A minibinder against a bacterial MoaD/ThiS family protein

The starting design is a helical minibinder of 66 residues that lays its third and fourth helices against a bacterial MoaD/ThiS family protein. All structures and binding effects described here are computed, not measured.

Target sequence: MAKEVLVKYFNIIRGITSKSEERIRLNDEAVLSDLLFHLIDIYGQSFEKYIFNDKRELNSYIHLARKGQLNTVSLKQKINNDDEYYLFVAISGG

Starting design: PESLFDELIRVVERREDRYAERAEELAERARAAGLSAELIRIFIRMAESNPESIPDLLEILEFLLD

Predicted structure:
């Protein structure tokens, strides 16, 4: 059974997607990295290059969080139906 | 020494004072809930580097505490 999650975009990411939020359908076995790959399929290479470095790791200034989760997320963590994810930028100040 | 939650409040106060009261409220909730130091450091960086994003930061923080 497919799962549906809400993704909210903040900062400059809103400009890249032209949306503040979006519902994404994923398969029942999806993990968080599958969400990011799905977004790359939607928005293409410009989104991919902004989000991931050349090693397929999140760029250090890109952050993802989940509603109600008090620790940082893992890209290997399982997606739950009705999860909310927040994609945002925080640049090191110094 | 100042805690990370206190540091977040002070950065918001310094950069966008109008949000300082809300930041204090959310930081106290985050402290009580046990929000990780790693996440708090991310929010401190966000407030310092991009103060116009402080409303977004506080919104995200509130969602994590829901």
């Amino acid at each position: 059974m497919a799962k549906e999650v809400l993704v909210k975009y903040f900062n400059i990411i809103r400009g890249i997607t032209s949306k503040s939020e979006e519902r994404i359908r994923l398969n029942d076995e999806a993990v968080l990295s599958d969400l990011l790959f799905h977004l790359i399929d939607i928005y293409g290479q410009s989104f991919e290059k902004y989000i991931f470095n050349d090693k397929r790791e999140l760029n250090s200034y890109i952050h993802l969080a989940r509603k109600g989760q008090l620790n940082t997320v893992s890209l290997k963590q399982k997606i739950n139906n009705d999860d909310e994810y927040y994609l945002f930028v925080a640049i090191s100040g110094g | 020494p100042e805690s990370l939650f206190d540091e977040l409040i002070r950065v918001v106060e310094r950069r966008e004072d109008r949000y300082a009261e809300r930041a204090e409220e959310l930081a106290e909730r985050a402290r009580a809930a046990g929000l990780s130091a790693e996440l708090i450091r991310i929010f401190i960086r966000m407030a310092e580097s991009n103060p116009e994003s402080i409303p977004d930061l506080l919104e995200i923080l509130e969602f994590l505490l829901d």

The binder's I42, F43, M46 and I60 gather around the target's F88, on a strand. Nearby, the binder's S36 and L39 meet the target loop bearing L70, N71 and T72, while its fourth helix runs past the target's N11, R14, F10 and Y86. Each variant is made from the current lead, initially this design, and compared with it.

The first variant combines I42H and I60F. The binder's I42 packs against the target's H63 and F88, and I60 against F10, Y86 and F88. It ranks far lower, and no reliable bound arrangement emerges. A polar imidazole and a bulky phenyl ring may each fit poorly among these aromatics, but their effects cannot be separated.

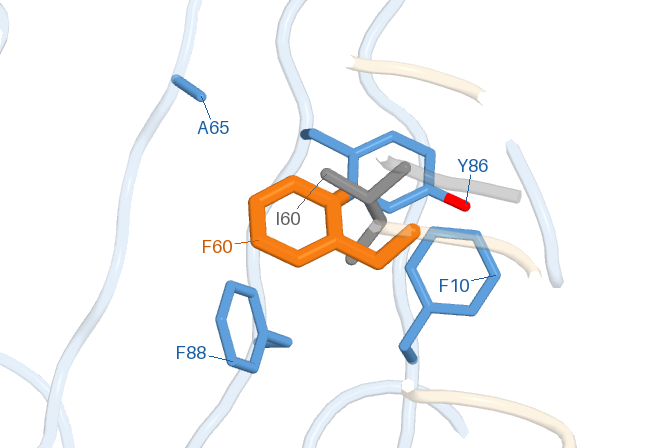
I60F beside the target's F10, Y86 and F88, with the old side chain gray, the new one orange and target residues blue. In every panel, a dashed line is a polar contact in that particular model; a bond that most other predictions lack is treated as absent in the text.

S36P alters a binder loop residue that hydrogen-bonds to the backbone of the target's L70 and rests against N71. Predicted binding is greatly reduced, with no dependable placement on the target. Proline lacks an amide hydrogen and restricts the backbone, so it probably disrupts the pairing of the two loops.

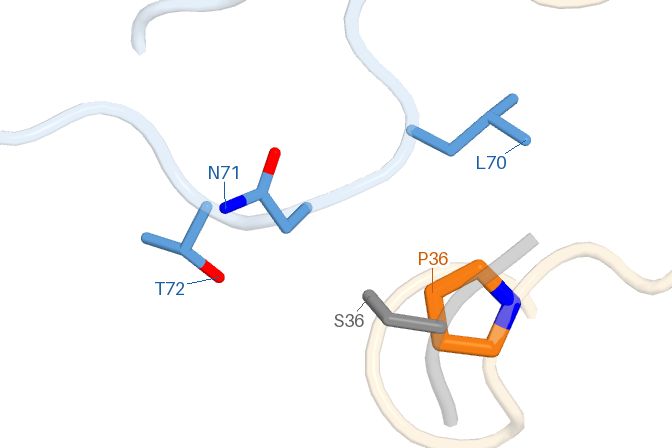
S36P beside the target's L70, N71 and T72.

G34W is paired with M46L. The binder's G34 only grazes the target's L70, whereas M46 lies on F88 and A90. This variant ranks far lower, and its position on the target is uncertain. The loop may need glycine's flexibility, or branched leucine may fit less well than methionine.

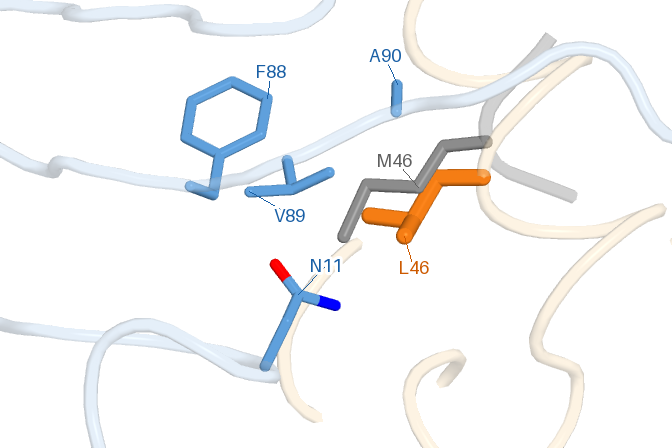
M46L near the target's F88, V89 and A90.

S36Q returns to the serine bonded to the target's L70, along with E59D, at a glutamate that brushes the target's K8 and F10. Predicted binding is reduced. Glutamine keeps the backbone pairing and adds hydrogen bonds to the target's T72, but serine's other bond to L70 is gone, and the aspartate makes no lasting contact. The binder's I42 and F43 also leave F88, suggesting a shift that the new bonds do not repay.

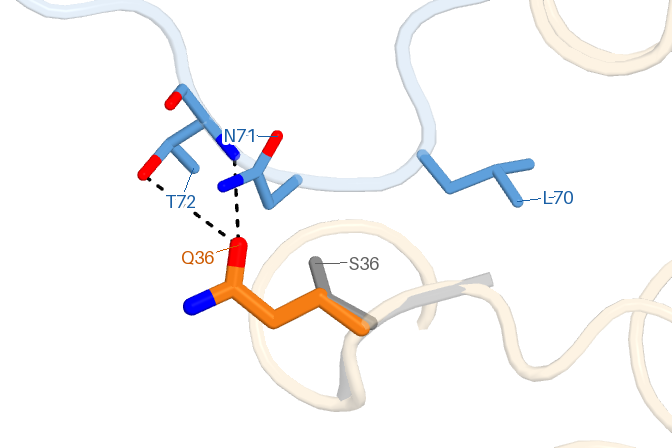
S36Q beside the target's L70, N71 and T72.

L39K and M46Q replace two hydrophobic side chains, the first seated on the target's L70, N71 and T72, the second on F88 and A90. The variant ranks far lower. Lysine scarcely reaches the target loop, glutamine keeps A90 but loses F88, and the binder's S36 no longer pairs its backbone with L70. Both sites probably disfavor polar groups, which are costly to strip of water.

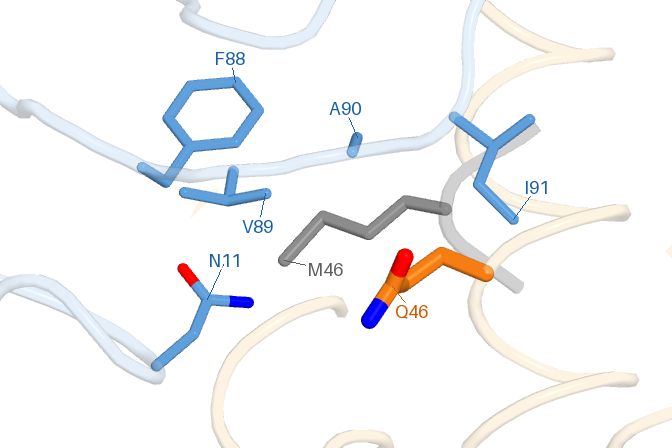
M46Q near the target's F88, A90 and I91.

L64A shortens a leucine that packs against the target's A65 and Y86. Predicted binding is sharply reduced. Alanine forms backbone hydrogen bonds with the target's G68 and Q69 but gives up the leucine's packing, and the binder's F43 loses F88. A methyl group is probably too small to fill this space.

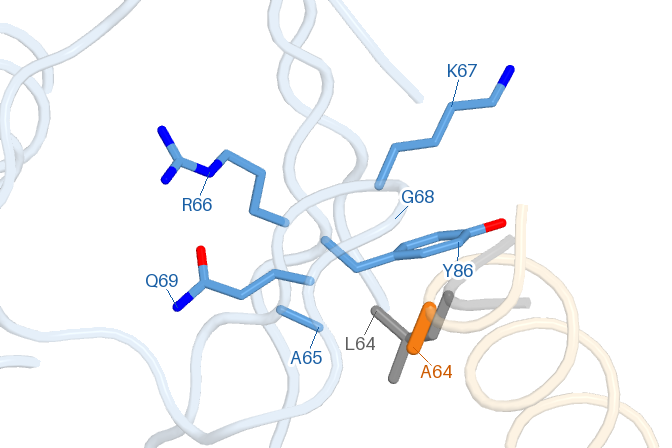
L64A near the target's A65, G68, Q69 and Y86.

F63R changes a phenylalanine that lies against the target's K8 and Y86 and bonds through its backbone to G68. The variant ranks higher and becomes the current lead. Arginine preserves the Y86 and G68 contacts and adds a salt bridge to the target's E84, although it comes close to the like charge of K8. A side chain able both to pack and to make polar contacts seems to suit this partly charged surface.

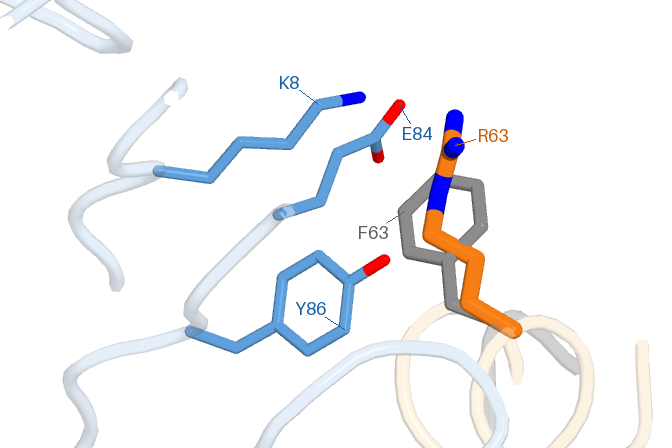
F63R among the target's K8, E84 and Y86.

D56G and E59N remove two negative charges. In the current lead, D56 forms a salt bridge with the target's R14 and E59 with K8, and both touch F10. Predicted binding is greatly reduced, and no trustworthy complex results. Loss of charge pairing is a plausible cause, though glycine may also destabilize the helix.

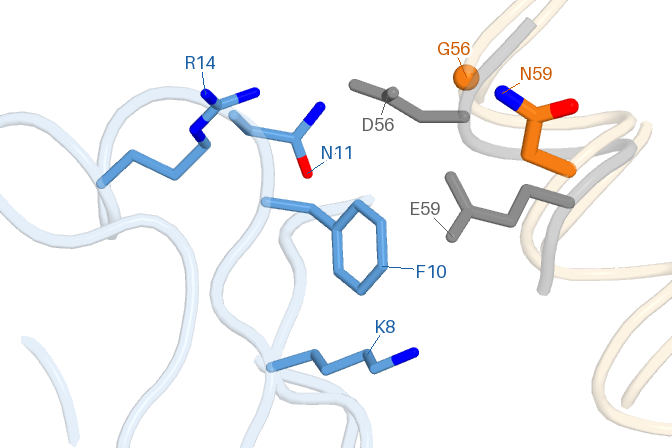
D56G and E59N near the target's K8, F10, N11 and R14.

S49G comes together with L64V. The binder's S49 now only skims the target's I91, while L64 still sits on A65 and Y86. Predicted binding is improved, and both mutations are carried forward. Glycine lightly touches the target's I91, S92 and G93; valine packs against L70 and makes a backbone hydrogen bond to G68. Valine may retain useful bulk that alanine lacked, but the gain could come from either mutation.

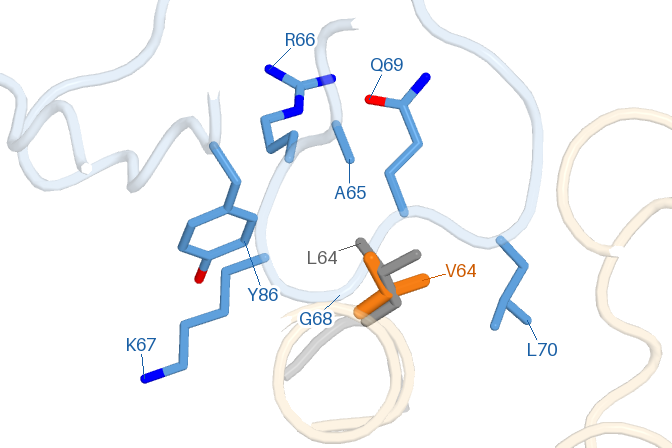
L64V near the target's A65, G68, L70 and Y86.

A32R, in the binder's second helix, replaces an alanine with no persistent target contact. Predicted binding is essentially unchanged, and the current lead stays. The arginine finds no partner on the target either.

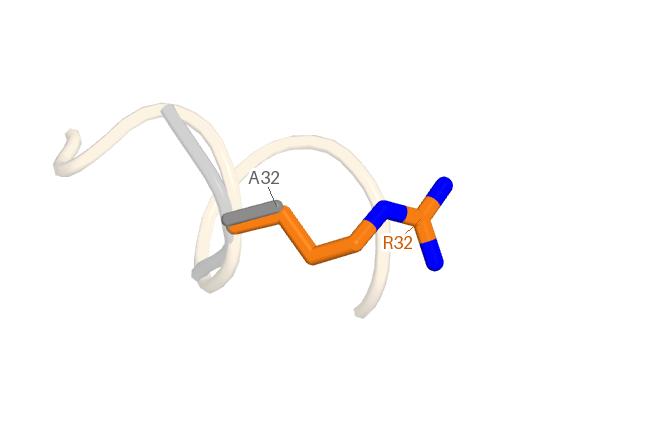
A32R, with no target residue close enough to be drawn.

D17P lies in the same helix, at an aspartate away from the interface. The variant ranks about level and is not kept. Proline also makes no contact, and is perhaps tolerated because it falls near the start of the helix.

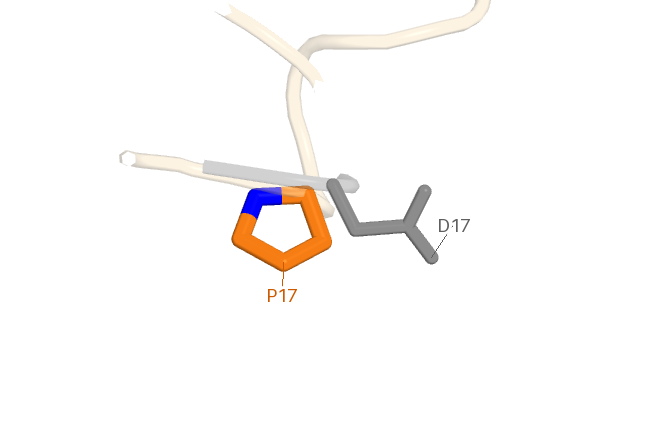
D17P, with no target residue close enough to be drawn.

F5L exchanges a phenylalanine in the first helix that does not engage the target. Predicted binding is again about the same, so the current lead stands. Leucine remains clear of the target and presumably serves the fold similarly.

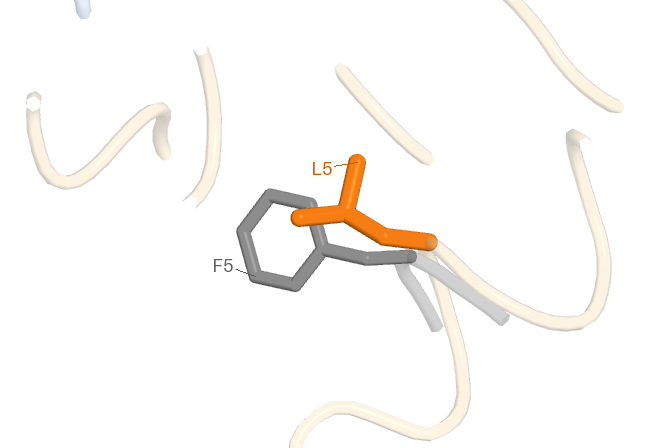
F5L, with no target residue close enough to be drawn.

R45Y is combined with I60T. The binder's R45 rests on the target's A90 and S92, and I60 on F10, Y86 and F88. The variant ranks lower. Tyrosine keeps only S92, while threonine hydrogen-bonds to the target's K8 and holds F10 and Y86 but loses F88. The binder's L57 moves onto F10 and F88, yet hydrogen bonds to the target's T72 and N11 disappear. A smaller, more polar residue at 60 may be the cause, though the tyrosine could contribute.

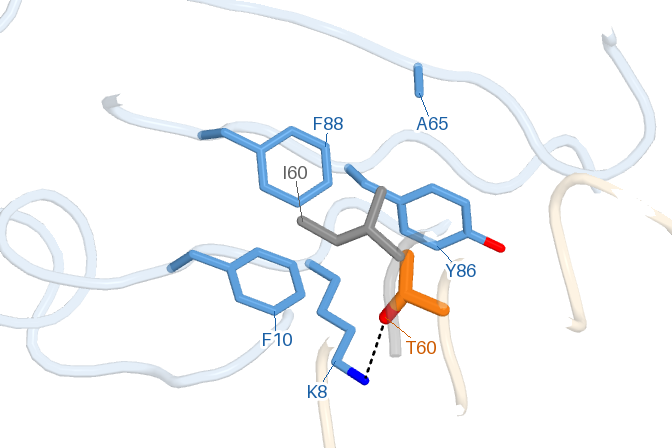
I60T among the target's K8, F10, Y86 and F88.

R63H replaces the arginine that bridges to the target's E84 and packs against K8 and Y86. Predicted binding is roughly unchanged, and arginine is retained. Histidine keeps the Y86 and G68 contacts and trades the salt bridge for a hydrogen bond to K8, without the like-charge encounter. The salt bridge therefore seems to be just one way of satisfying this polar site.

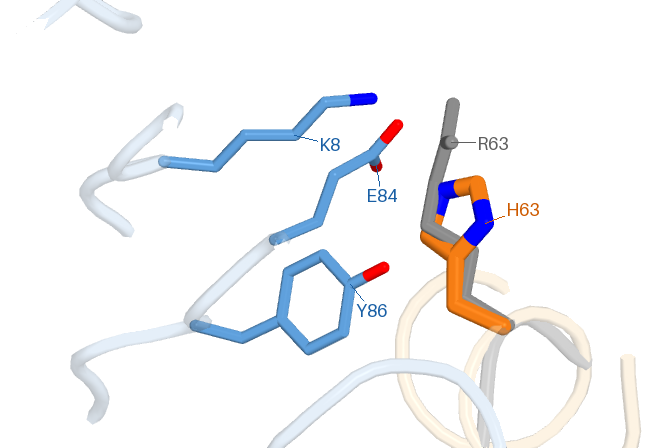
R63H among the target's K8, E84 and Y86.

M46I alters the methionine on the target's F88 and A90, and G49S restores serine where glycine skims I91, S92 and G93. Predicted binding is reduced. Isoleucine keeps both partners and serine hydrogen-bonds to the backbone of I91, but the binder's L39, R45 and E59 lose touch with N71, S92 and F10, respectively. Either larger group near the target's backbone, the isoleucine branch or the serine side chain, might nudge the binder out of register.

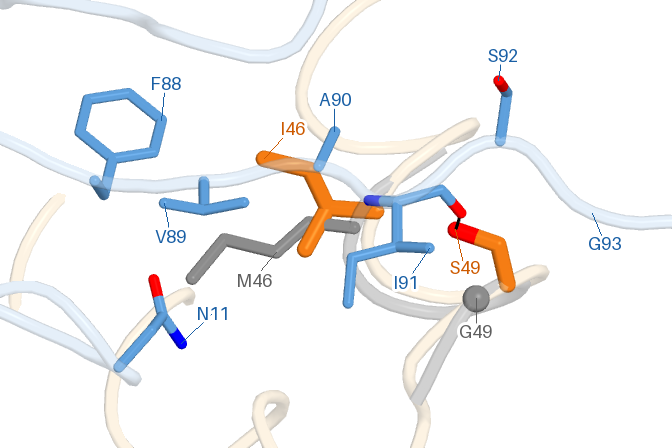
M46I and G49S near the target's F88, A90, I91 and S92.

E13R changes a binder glutamate away from the interface, and S53D a serine hydrogen-bonded to the target's N11. This variant ranks higher and becomes the current lead. Arginine makes no stable contact, while aspartate keeps the hydrogen bond and also packs against N11; the binder's V64 now reaches Y86 too. The carboxylate is the likelier contributor, being a good acceptor for an asparagine amide, but neither mutation is tested alone.

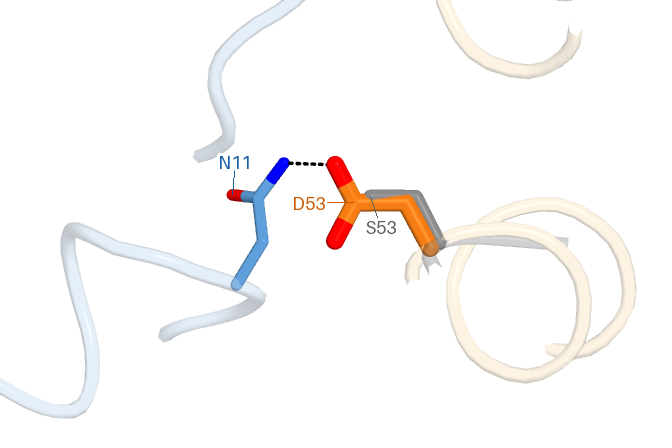
S53D beside the target's N11.

I60T is now made by itself, at the isoleucine lying on the target's F10, Y86 and F88. Predicted binding is greatly reduced. Threonine still meets Y86 and F88 but loses F10. As in the earlier pairing, it covers only part of the aromatic cluster, which suggests that isoleucine's size and nonpolar surface matter here.

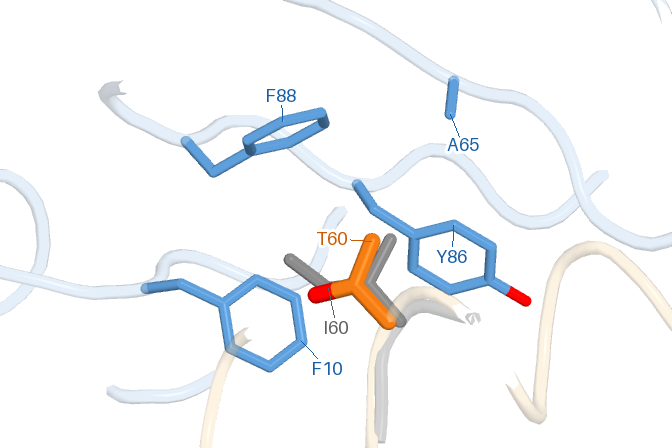
I60T among the target's F10, Y86 and F88.

The best design overall carries E13R, S49G, S53D, F63R and L64V. It ranks far higher than the starting design, and its interface is predicted with confidence.

Final design: PESLFDELIRVVRRREDRYAERAEELAERARAAGLSAELIRIFIRMAEGNPEDIPDLLEILERVLD

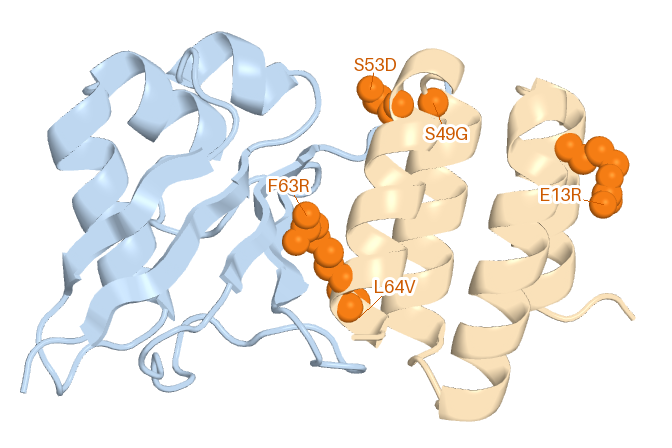
The final complex, with the target pale blue, the binder pale orange and the side chains that differ from the start as orange spheres.

The predictions favor a binder that covers the target's F10, Y86 and F88 with well-fitted hydrophobic side chains. Isoleucine at binder position 60 has the clearest support, and position 64 appears to need more bulk than alanine, with valine serving well. The binder's L39, I42, F43 and M46 complete the packing, although the evidence for keeping 39, 42 and 46 comes from paired mutations, and 43 is untested.

Around this core, the predictions favor serine at 36 to pair with the target's L70 backbone, aspartates at 53 and 56 facing N11 and R14, and arginine or histidine at 63 beside K8 and E84. Glycine at 49 accompanies the better designs, while the substitutions at 5, 17 and 32 make little difference. They disfavor proline at 36, the joint removal of the acids at 56 and 59, and polar replacements in the hydrophobic core, even when these offer a new hydrogen bond.